# Side-chain swaps in an antibody Fv against a DUF2283 protein

A tyrosine on a β-strand, with acidic residues and a phenylalanine-bearing loop nearby, marks the site addressed here on a bacterial DUF2283 domain-containing protein. The binder is an antibody Fv. All structures and binding outcomes are computational judgments from a model of the interface, not measurements.

Target sequence: MTIEYSKEADAIYVYFKEEFVAKSKEIEDGVVIDFDEKGQLIGIEVLDVSQRFSLSDIVNVNIENLPVEAVSK

Starting Fv: VH: EVQLLESGGGLVQPGGSLRLSCAVSGITFSKYWMNWVRQAPGKGLEWIGIIYGDGTTYYATWAKGRFTISRDNSKNTVYLQMNSLRAEDTAVYYCARINNFPGFRRRIDLWGQGTLVTVSS VL: DIQMTQSPSSVSASVGDRVTITCQSSPSISSKLLSWYQQKPGKAPKLLIYEASKLQSGVPSRFSGSGSGTDFTLTISSLQPEDFATYYCGGYDLRNRGYTFGGGTKVEIK

The two are predicted to dock like this:
């Protein structure tokens, strides 16, 4: 999972996988979900990030209750 | 090889209608987003609108109400329906593919050769 | 909506000259969404530079792009005869989910 921030666009994009976007659905103003051809999640786009979050909220990522076996492979 | 081939241009009278076609080959058409862009003689490029893989459309403000973009994924074809044509609509009309990678990596990366529309009495 | 202003509208140059073309975006645009296009007379445009500074496959290294935010430049370090063309900046507008172009810059032989 990758989180990309653009100051110039005031936007973030959360990548769950690298695939061409077959379709997109705006679930609310400035929040878009991208899907592949099979309808599986690719990523989430959020606009107006500075109005929604502080920058410190974005740079700190916590993953709680992550299974050890999923990480260790 | 990916190809975009526009057709349907020609001479039309003011107030008339015309439908342009863009045949797409060499890709899985249904997942790509397609644009129409026009260029009047001696002028710059002017974006008309875009159609997403799922058929959702967005238009330049000046094009709303007169121009309609549609697609037929079974025929690998995108269309531009133009109504109430005026002399200022005289232009070469291009279809163009957006490379719709996720995130901020979207750009027009492929153009057709264009089809000329002339609106004249 | 994002508006793009190119300057100059035309430039006369000789083979071997360094040519610089500017594009100003209002409001700002992510450099990842800013592209440059080359169009020769009677031909369709072709993608030259994407993500403000990355060369499309097959584009000579004498072309370069730079800039971010509101100000972007295309530079041809040593103009060649095949480079006489019109150049456009263009970009995807995330907010309006559409595309826009600058007004173009014609590079002519002096």
């Amino acid at each position: 999972m990758t989180i990309e921030y653009s100051k110039e666009a005031d936007a973030i994009y959360v990548y769950f996988k690298e695939e061409f976007v077959a379709k997109s659905k705006e679930i609310e103003d400035g929040v878009v979900i991208d899907f592949d051809e099979k309808g599986q999640l690719i990523g989430i786009e959020v606009l107006d990030v500075s109005q929604r979050f502080s920058l410190s909220d974005i740079v700190n990522v916590n993953i709680e209750n992550l299974p050890v076996e999923a990480v260790s492979k | 090889e990916v190809q975009l081939l526009e057709s349907g241009g020609g001479l039309v009278q003011p107030g008339g209608s015309l439908r342009l076609s863009c045949a797409v080959s060499g890709i899985t058409f249904s997942k790509y987003w397609m644009n129409w862009v026009r260029q009047a003689p001696g002028k710059g490029l002017e974006w008309i609108g875009i159609i997403y893989g799922d058929g959702t459309t967005y238009y330049a403000t000046w094009a709303k109400g007169r121009f309609t973009i549609s697609r037929d994924n079974s025929k690998n074809t995108v269309y531009l329906q133009m109504n109430s044509l005026r002399a200022e609509d005289t232009a070469v009309y291009y279809c163009a593919r957006i490379n719709n990678f996720p995130g901020f990596r979207r750009r027009i990366d492929l153009w057709g050769q264009g089809t000329l529309v002339t609106v004249s009495s | 909506d994002i508006q793009m202003t190119q300057s100059p509208s035309s430039v006369s140059a000789s083979v071997g000259d360094r040519v610089t073309i500017t594009c100003q975006s209002s409001p700002s645009i992510s450099s990842k969404l800013l592209s440059w296009y080359q169009q020769k007379p009677g031909k369709a445009p072709k993608l030259l530079i994407y993500e403000a500074s990355k060369l499309q496959s097959g584009v000579p290294s004498r072309f370069s792009g730079s800039g971010s935010g509101t100000d972007f430049t295309l530079t041809i370090s040593s103009l060649q005869p095949e480079d006489f063309a019109t150049y456009y900046c263009g970009g995807y507008d995330l907010r309006n989910r559409g595309y826009t172009f600058g007004g173009g810059t014609k590079v002519e032989i002096k």

Numbering is sequential along each chain. HC and LC mark the binder's heavy and light chains, and unprefixed residues belong to the target. Each candidate is built on and compared with the baseline, the best design so far.

Initially, HC P102 and HC F104 in CDR-H3 lie against Y13, while HC K31, HC Y32, HC W33 and HC N100 engage the loop containing F20 and V21. Salt bridges from basic binder residues surround this center.

## LC L94→Q

Computationally, the Fv carrying LC L94→Q binds comparably to the baseline. The CDR-L3 leucine only grazes A9, A11, E45 and L47. Glutamine adds a hydrogen bond to E45, while HC K31 loses contact with E37. The new bond brings no net benefit, and leucine stays.

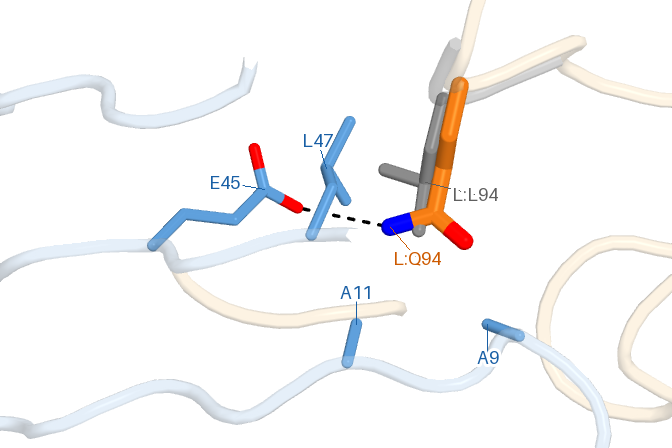
LC L94→Q with target A9, A11, E45 and L47, showing the old side chain in gray, the new one in orange and target residues in blue. These views use one predicted model apiece and draw its polar contacts as dashes; a bond that most other predictions lack is treated as absent in the text.

## LC S30→A

LC S30→A is predicted to outperform the baseline and is carried forward. Both residues make only glancing contact from CDR-L1 with S6, E8 and A9, though LC R95 now rests against L47. The local contacts do not explain the gain; shedding a hydroxyl that is costly to desolvate is one possibility.

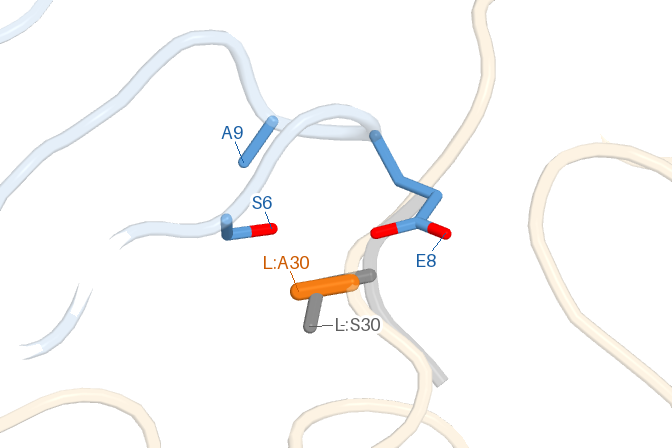
LC S30→A beside target S6, E8 and A9.

## LC R97→S

Our model estimates that LC R97→S greatly diminishes binding. The CDR-L3 arginine forms a salt bridge with E26, and with serine the complex cannot be modeled reliably. Serine lacks both charge and reach, either of which may matter on this acidic surface. Arginine is retained.

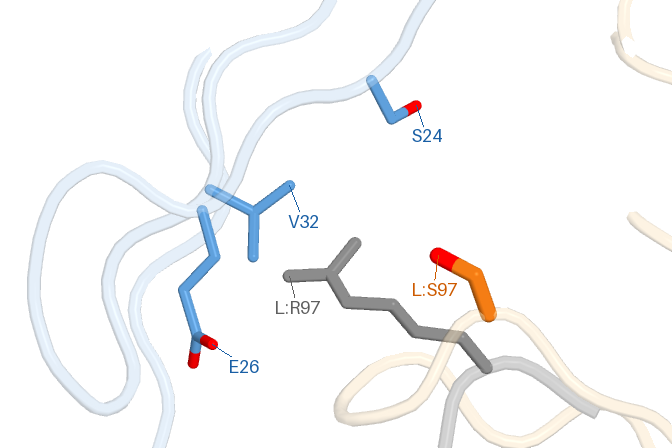
LC R97→S near target S24, E26 and V32.

## HC D54→E

For HC D54→E, predicted affinity remains about the same. Both acidic residues lean against K23 from CDR-H2, so the extra methylene appears tolerated. Elsewhere, HC R106 gains a salt bridge with E45 and LC R95 leaves L47. The baseline keeps aspartate.

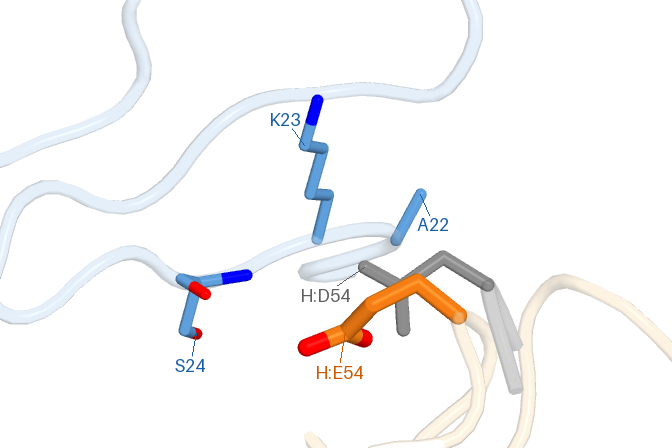
HC D54→E beside target A22, K23 and S24.

## HC G103→S

The modeled complex suggests that HC G103→S loosens binding. This CDR-H3 glycine just brushes Y13 and Y15, and the serine candidate has no dependable placement. The loop may need glycine's backbone freedom, or may lack room for a side chain. Glycine stays.

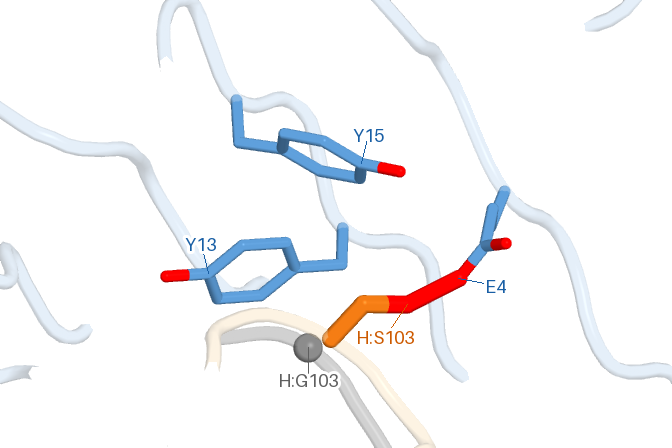
HC G103→S near target E4, Y13 and Y15.

## HC F104→Y

Computationally, the Fv carrying HC F104→Y binds far less favorably than the baseline. The phenylalanine lies across E4, S6, A11 and Y13, whereas tyrosine yields no trustworthy complex. A single added hydroxyl separates them, suggesting a close fit with no space or partner for it. The swap is dropped.

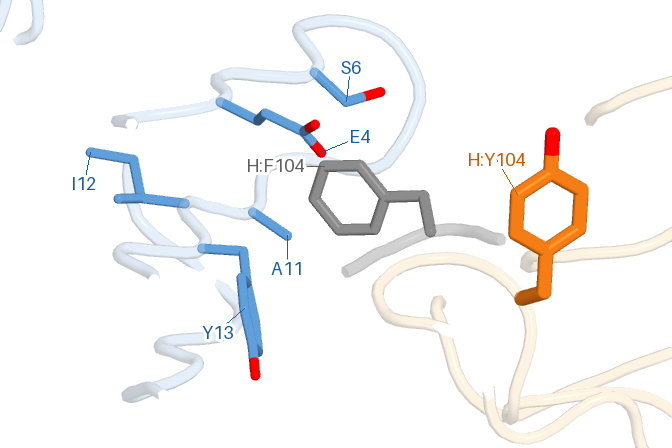
HC F104→Y against target E4, S6, A11, I12 and Y13.

## HC D54→P

HC D54→P is predicted to underperform the baseline by a wide margin. Aspartate contacts K23, but with proline the model cannot position the Fv with confidence. Unlike the tolerated glutamate, proline removes the charge and backbone NH and restricts the loop's shape; any of these could be responsible. Aspartate remains.

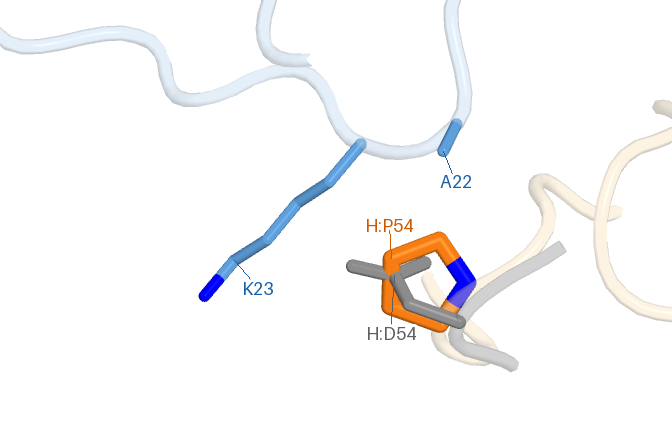
HC D54→P beside target A22 and K23.

## LC K32→I

Our model estimates that LC K32→I boosts binding, making this the new baseline. The CDR-L1 lysine forms a salt bridge with E4, while isoleucine merely skims S6 and E8. HC R105 takes over E4 and releases E18, LC A30 settles against E8, and HC D54 gains a backbone-to-backbone hydrogen bond with A22. The HC R106 bridge to D34 and the LC S28 bond to the E8 backbone are lost. The benefit probably comes from this wider rearrangement, since isoleucine itself contacts so little.

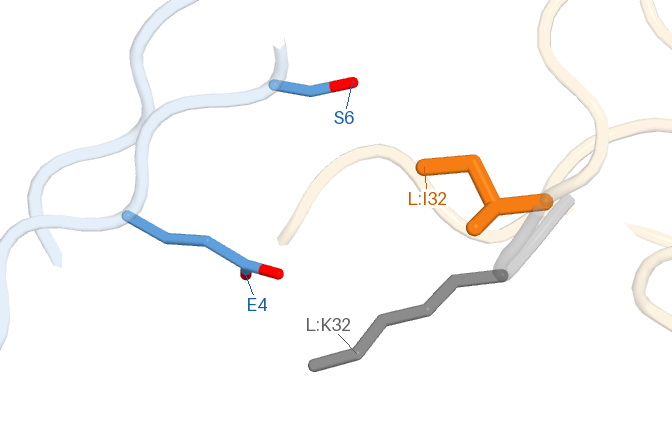
LC K32→I near target E4 and S6.

## LC L94→H

For LC L94→H, predicted affinity weakens. In this baseline, leucine rests against L47. Histidine keeps that contact, and also touches and hydrogen-bonds to E45. HC F104 reaches E45 too, but HC Y32 leaves F20, and LC R97 shifts its hydrogen bond to the backbone of S24. The added contacts apparently fail to offset the disturbance, so leucine stays.

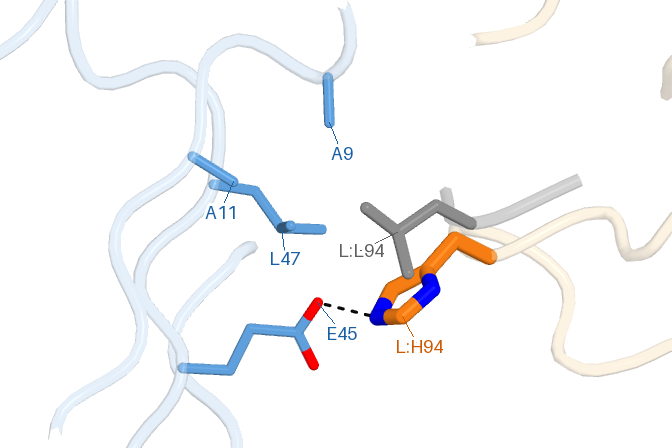
LC L94→H with target A9, A11, E45 and L47.

## LC L94→N

The modeled complex suggests that LC L94→N loosens binding. The polar asparagine only grazes E45 and L47, giving up leucine's nonpolar contact without gaining a hydrogen bond. Glutamine was neutral on an earlier baseline, so polarity alone is an incomplete explanation, and reach may also matter. The baseline stands.

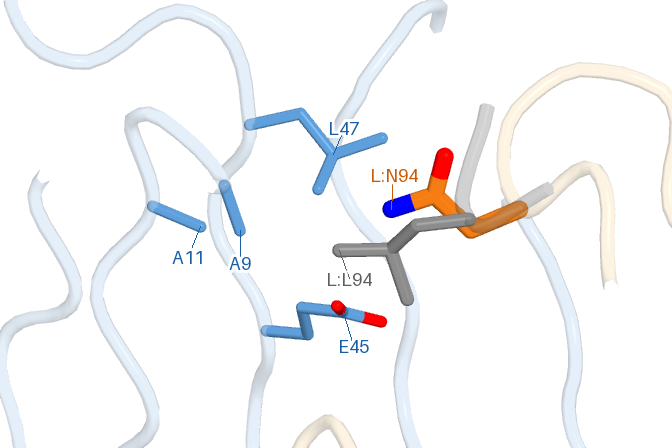
LC L94→N with target A9, A11, E45 and L47.

## HC G103→L

Computationally, the Fv carrying HC G103→L binds much less favorably than the baseline. Glycine sits lightly against Y13, Y15 and E45, and leucine gives no reliable bound structure. The penalty exceeds that of serine on an earlier baseline, consistent with crowding. Glycine is kept.

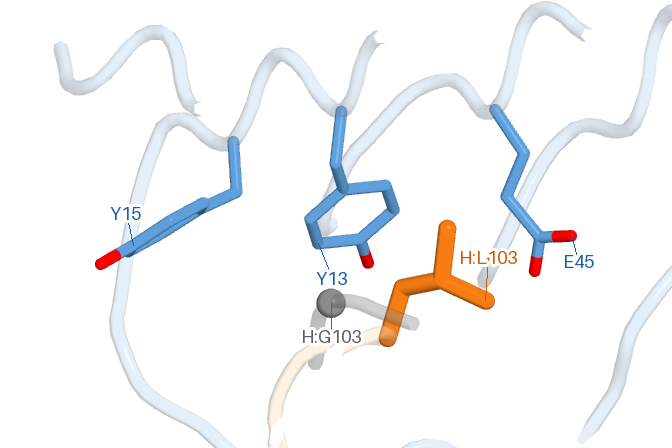
HC G103→L near target Y13, Y15 and E45.

## HC P102→L

HC P102→L is predicted to underperform the baseline. Proline nestles among Y13, Y15, V21 and I42. Leucine keeps both tyrosines but exchanges V21 and I42 for E18 and E19, adding a backbone-to-backbone hydrogen bond with E19. HC F101 also meets those glutamates, while LC R97 trades its S24 bond for contact with V32. The longer side chain may fit the nonpolar cluster poorly, and it is not adopted.

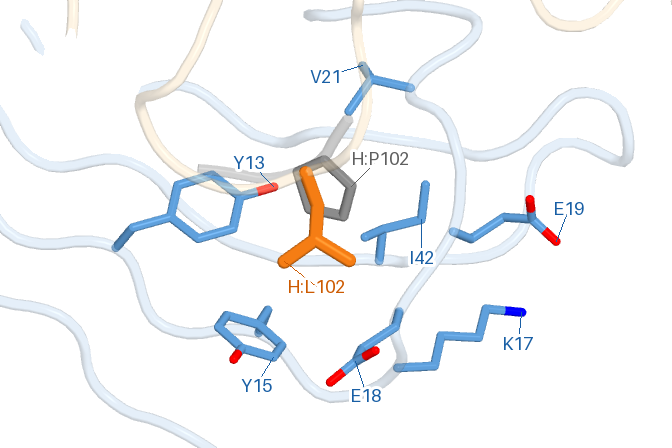
HC P102→L among target Y13, Y15, K17, E18, E19, V21 and I42.

## LC A30→S

Our model estimates that LC A30→S, which restores the starting residue, diminishes binding. Both side chains contact E8 and A9, and serine adds a hydrogen bond to E8. However, HC Y32 loses F20 and LC R97 loses its bond to S24. Alanine, now preferred in two backgrounds, stays; the hydroxyl may cost more than its bond returns.

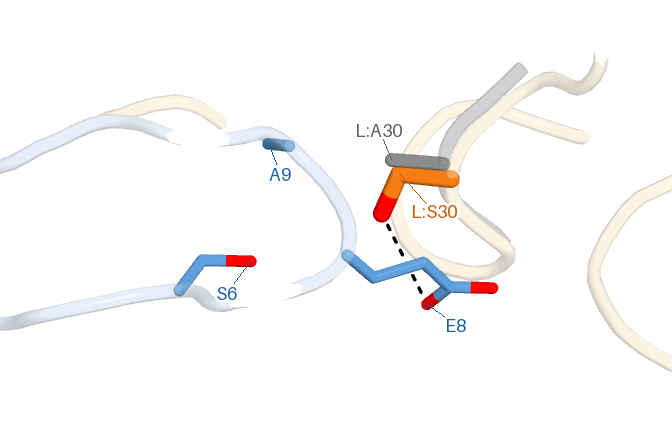
LC A30→S beside target S6, E8 and A9.

## HC G53→S

For HC G53→S, predicted affinity improves, and the swap joins the baseline. Glycine scarcely reaches A22 from CDR-H2, whereas serine sits against it, plausibly filling a small gap. HC K31 gains a salt bridge with E19, LC L94 meets E45 and LC R95 meets L47, while HC S30 loses a hydrogen bond to E37.

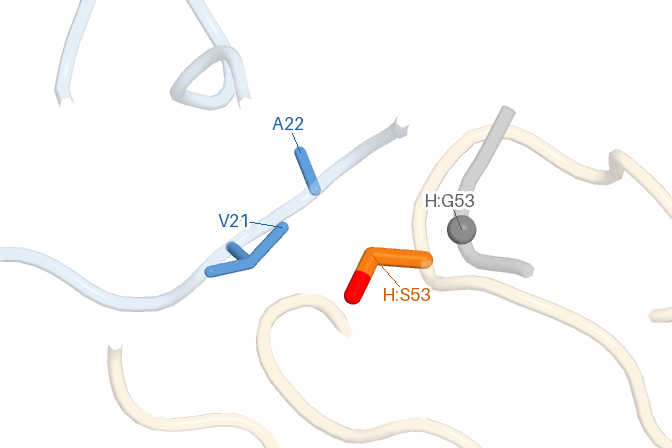
HC G53→S beside target V21 and A22.

## HC F101→I

The modeled complex suggests that HC F101→I leaves binding essentially unchanged. The CDR-H3 phenylalanine lies against F20, while isoleucine only brushes V21, and HC Y52 loses K23. The aromatic pairing therefore seems dispensable, although phenylalanine is retained.

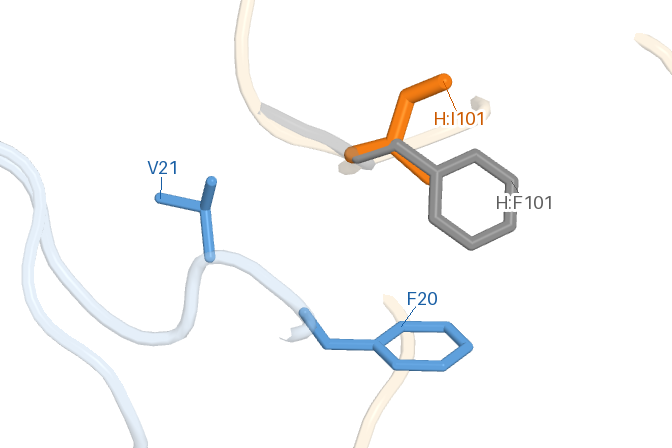
HC F101→I near target F20 and V21.

## HC P102→T

Computationally, the Fv carrying HC P102→T binds favorably compared with the baseline, which it replaces. Proline here contacts Y13, Y15, E19 and V21. Threonine keeps the tyrosines, reaches I42, and hydrogen-bonds to the backbones of K17 and E19, including a backbone-to-backbone bond with E19. HC K31 loses its E19 bridge, and HC Y52 leaves K23 and S24.

Leucine also made the backbone-to-backbone bond yet fared worse, so freeing the backbone NH is not sufficient. Threonine's compact shape and hydroxyl probably suit this junction of nonpolar side chains and exposed backbone.

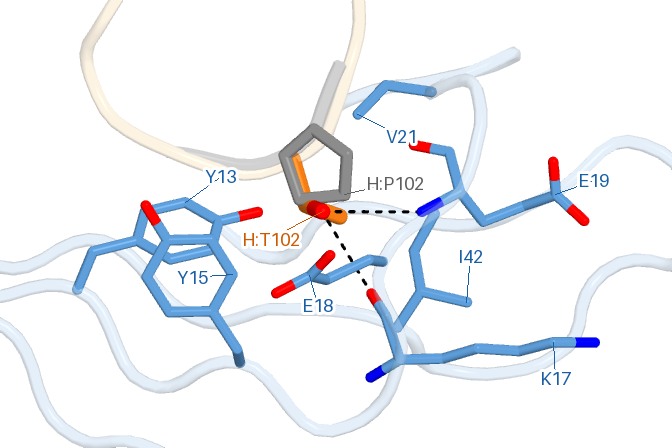
HC P102→T among target Y13, Y15, K17, E18, E19, V21 and I42.

## HC R106→S

HC R106→S is predicted to fall far below the baseline. This CDR-H3 arginine now only grazes V21, yet serine leaves the complex without a credible arrangement. Direct contacts do not explain the loss. Arginine, which bridged to D34 and E45 in earlier models, may provide general attraction to the acidic target or support the loop, and it is kept.

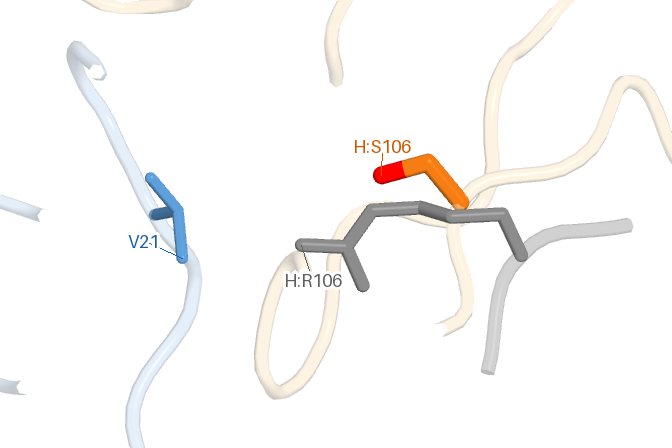
HC R106→S near target V21.

## HC F104→P

Our model estimates that HC F104→P sharply diminishes binding. Phenylalanine spans E4, S6, A11, I12 and Y13, but proline reaches only E4 and Y13. HC T102 trades contact with Y13 for E19, LC A30 loses E8, and LC L94 loses E45. Alongside the tyrosine result, this suggests a patch closely matched to an unsubstituted phenyl ring. The baseline stands.

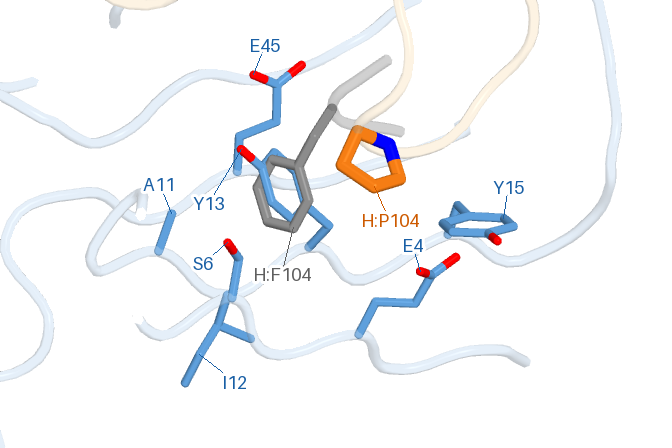
HC F104→P against target E4, S6, A11, I12, Y13, Y15 and E45.

## The resulting design

The best design carries LC S30→A/LC K32→I/HC G53→S/HC P102→T. It is predicted to bind far better than the starting Fv, and its interface is modeled with confidence.

Final Fv: VH: EVQLLESGGGLVQPGGSLRLSCAVSGITFSKYWMNWVRQAPGKGLEWIGIIYSDGTTYYATWAKGRFTISRDNSKNTVYLQMNSLRAEDTAVYYCARINNFTGFRRRIDLWGQGTLVTVSS VL: DIQMTQSPSSVSASVGDRVTITCQSSPSIASILLSWYQQKPGKAPKLLIYEASKLQSGVPSRFSGSGSGTDFTLTISSLQPEDFATYYCGGYDLRNRGYTFGGGTKVEIK

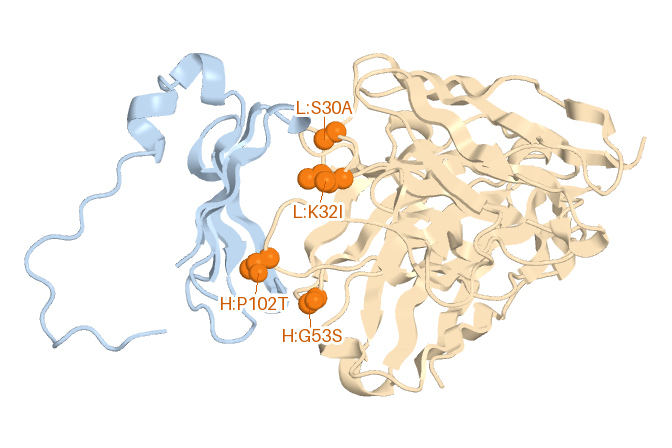
The whole final complex, with the target in pale blue, the binder in pale orange and side chains that differ from the start as orange spheres.

## What the predictions favor

The predictions favor a closely fitted CDR-H3 over Y13: compact, hydrogen-bonding threonine at HC 102, glycine at HC 103 and phenylalanine at HC 104. The neighboring F20–K23 stretch is held by HC Y32 and HC W33, by backbone bonds from HC N100 and HC D54, and by a small serine at HC 53. HC 54 accepts either acidic residue, and HC 101 tolerates isoleucine.

On the light chain, the models prefer alanine at LC 30 beside E8 and A9, isoleucine over lysine at LC 32, and leucine at LC 94 against L47. HC R105 and LC R95 pair with E4 and D48. HC R106 and LC R97 appear worth keeping even though neither forms a salt bridge in the final model.

The predictions argue against side chains at HC 103, tyrosine or proline at HC 104, leucine at HC 102, proline at HC 54, histidine or asparagine at LC 94, and serine in place of either tested arginine. An extra hydrogen bond to a target glutamate side chain does not by itself improve predicted binding, and fit across the whole interface appears to matter more.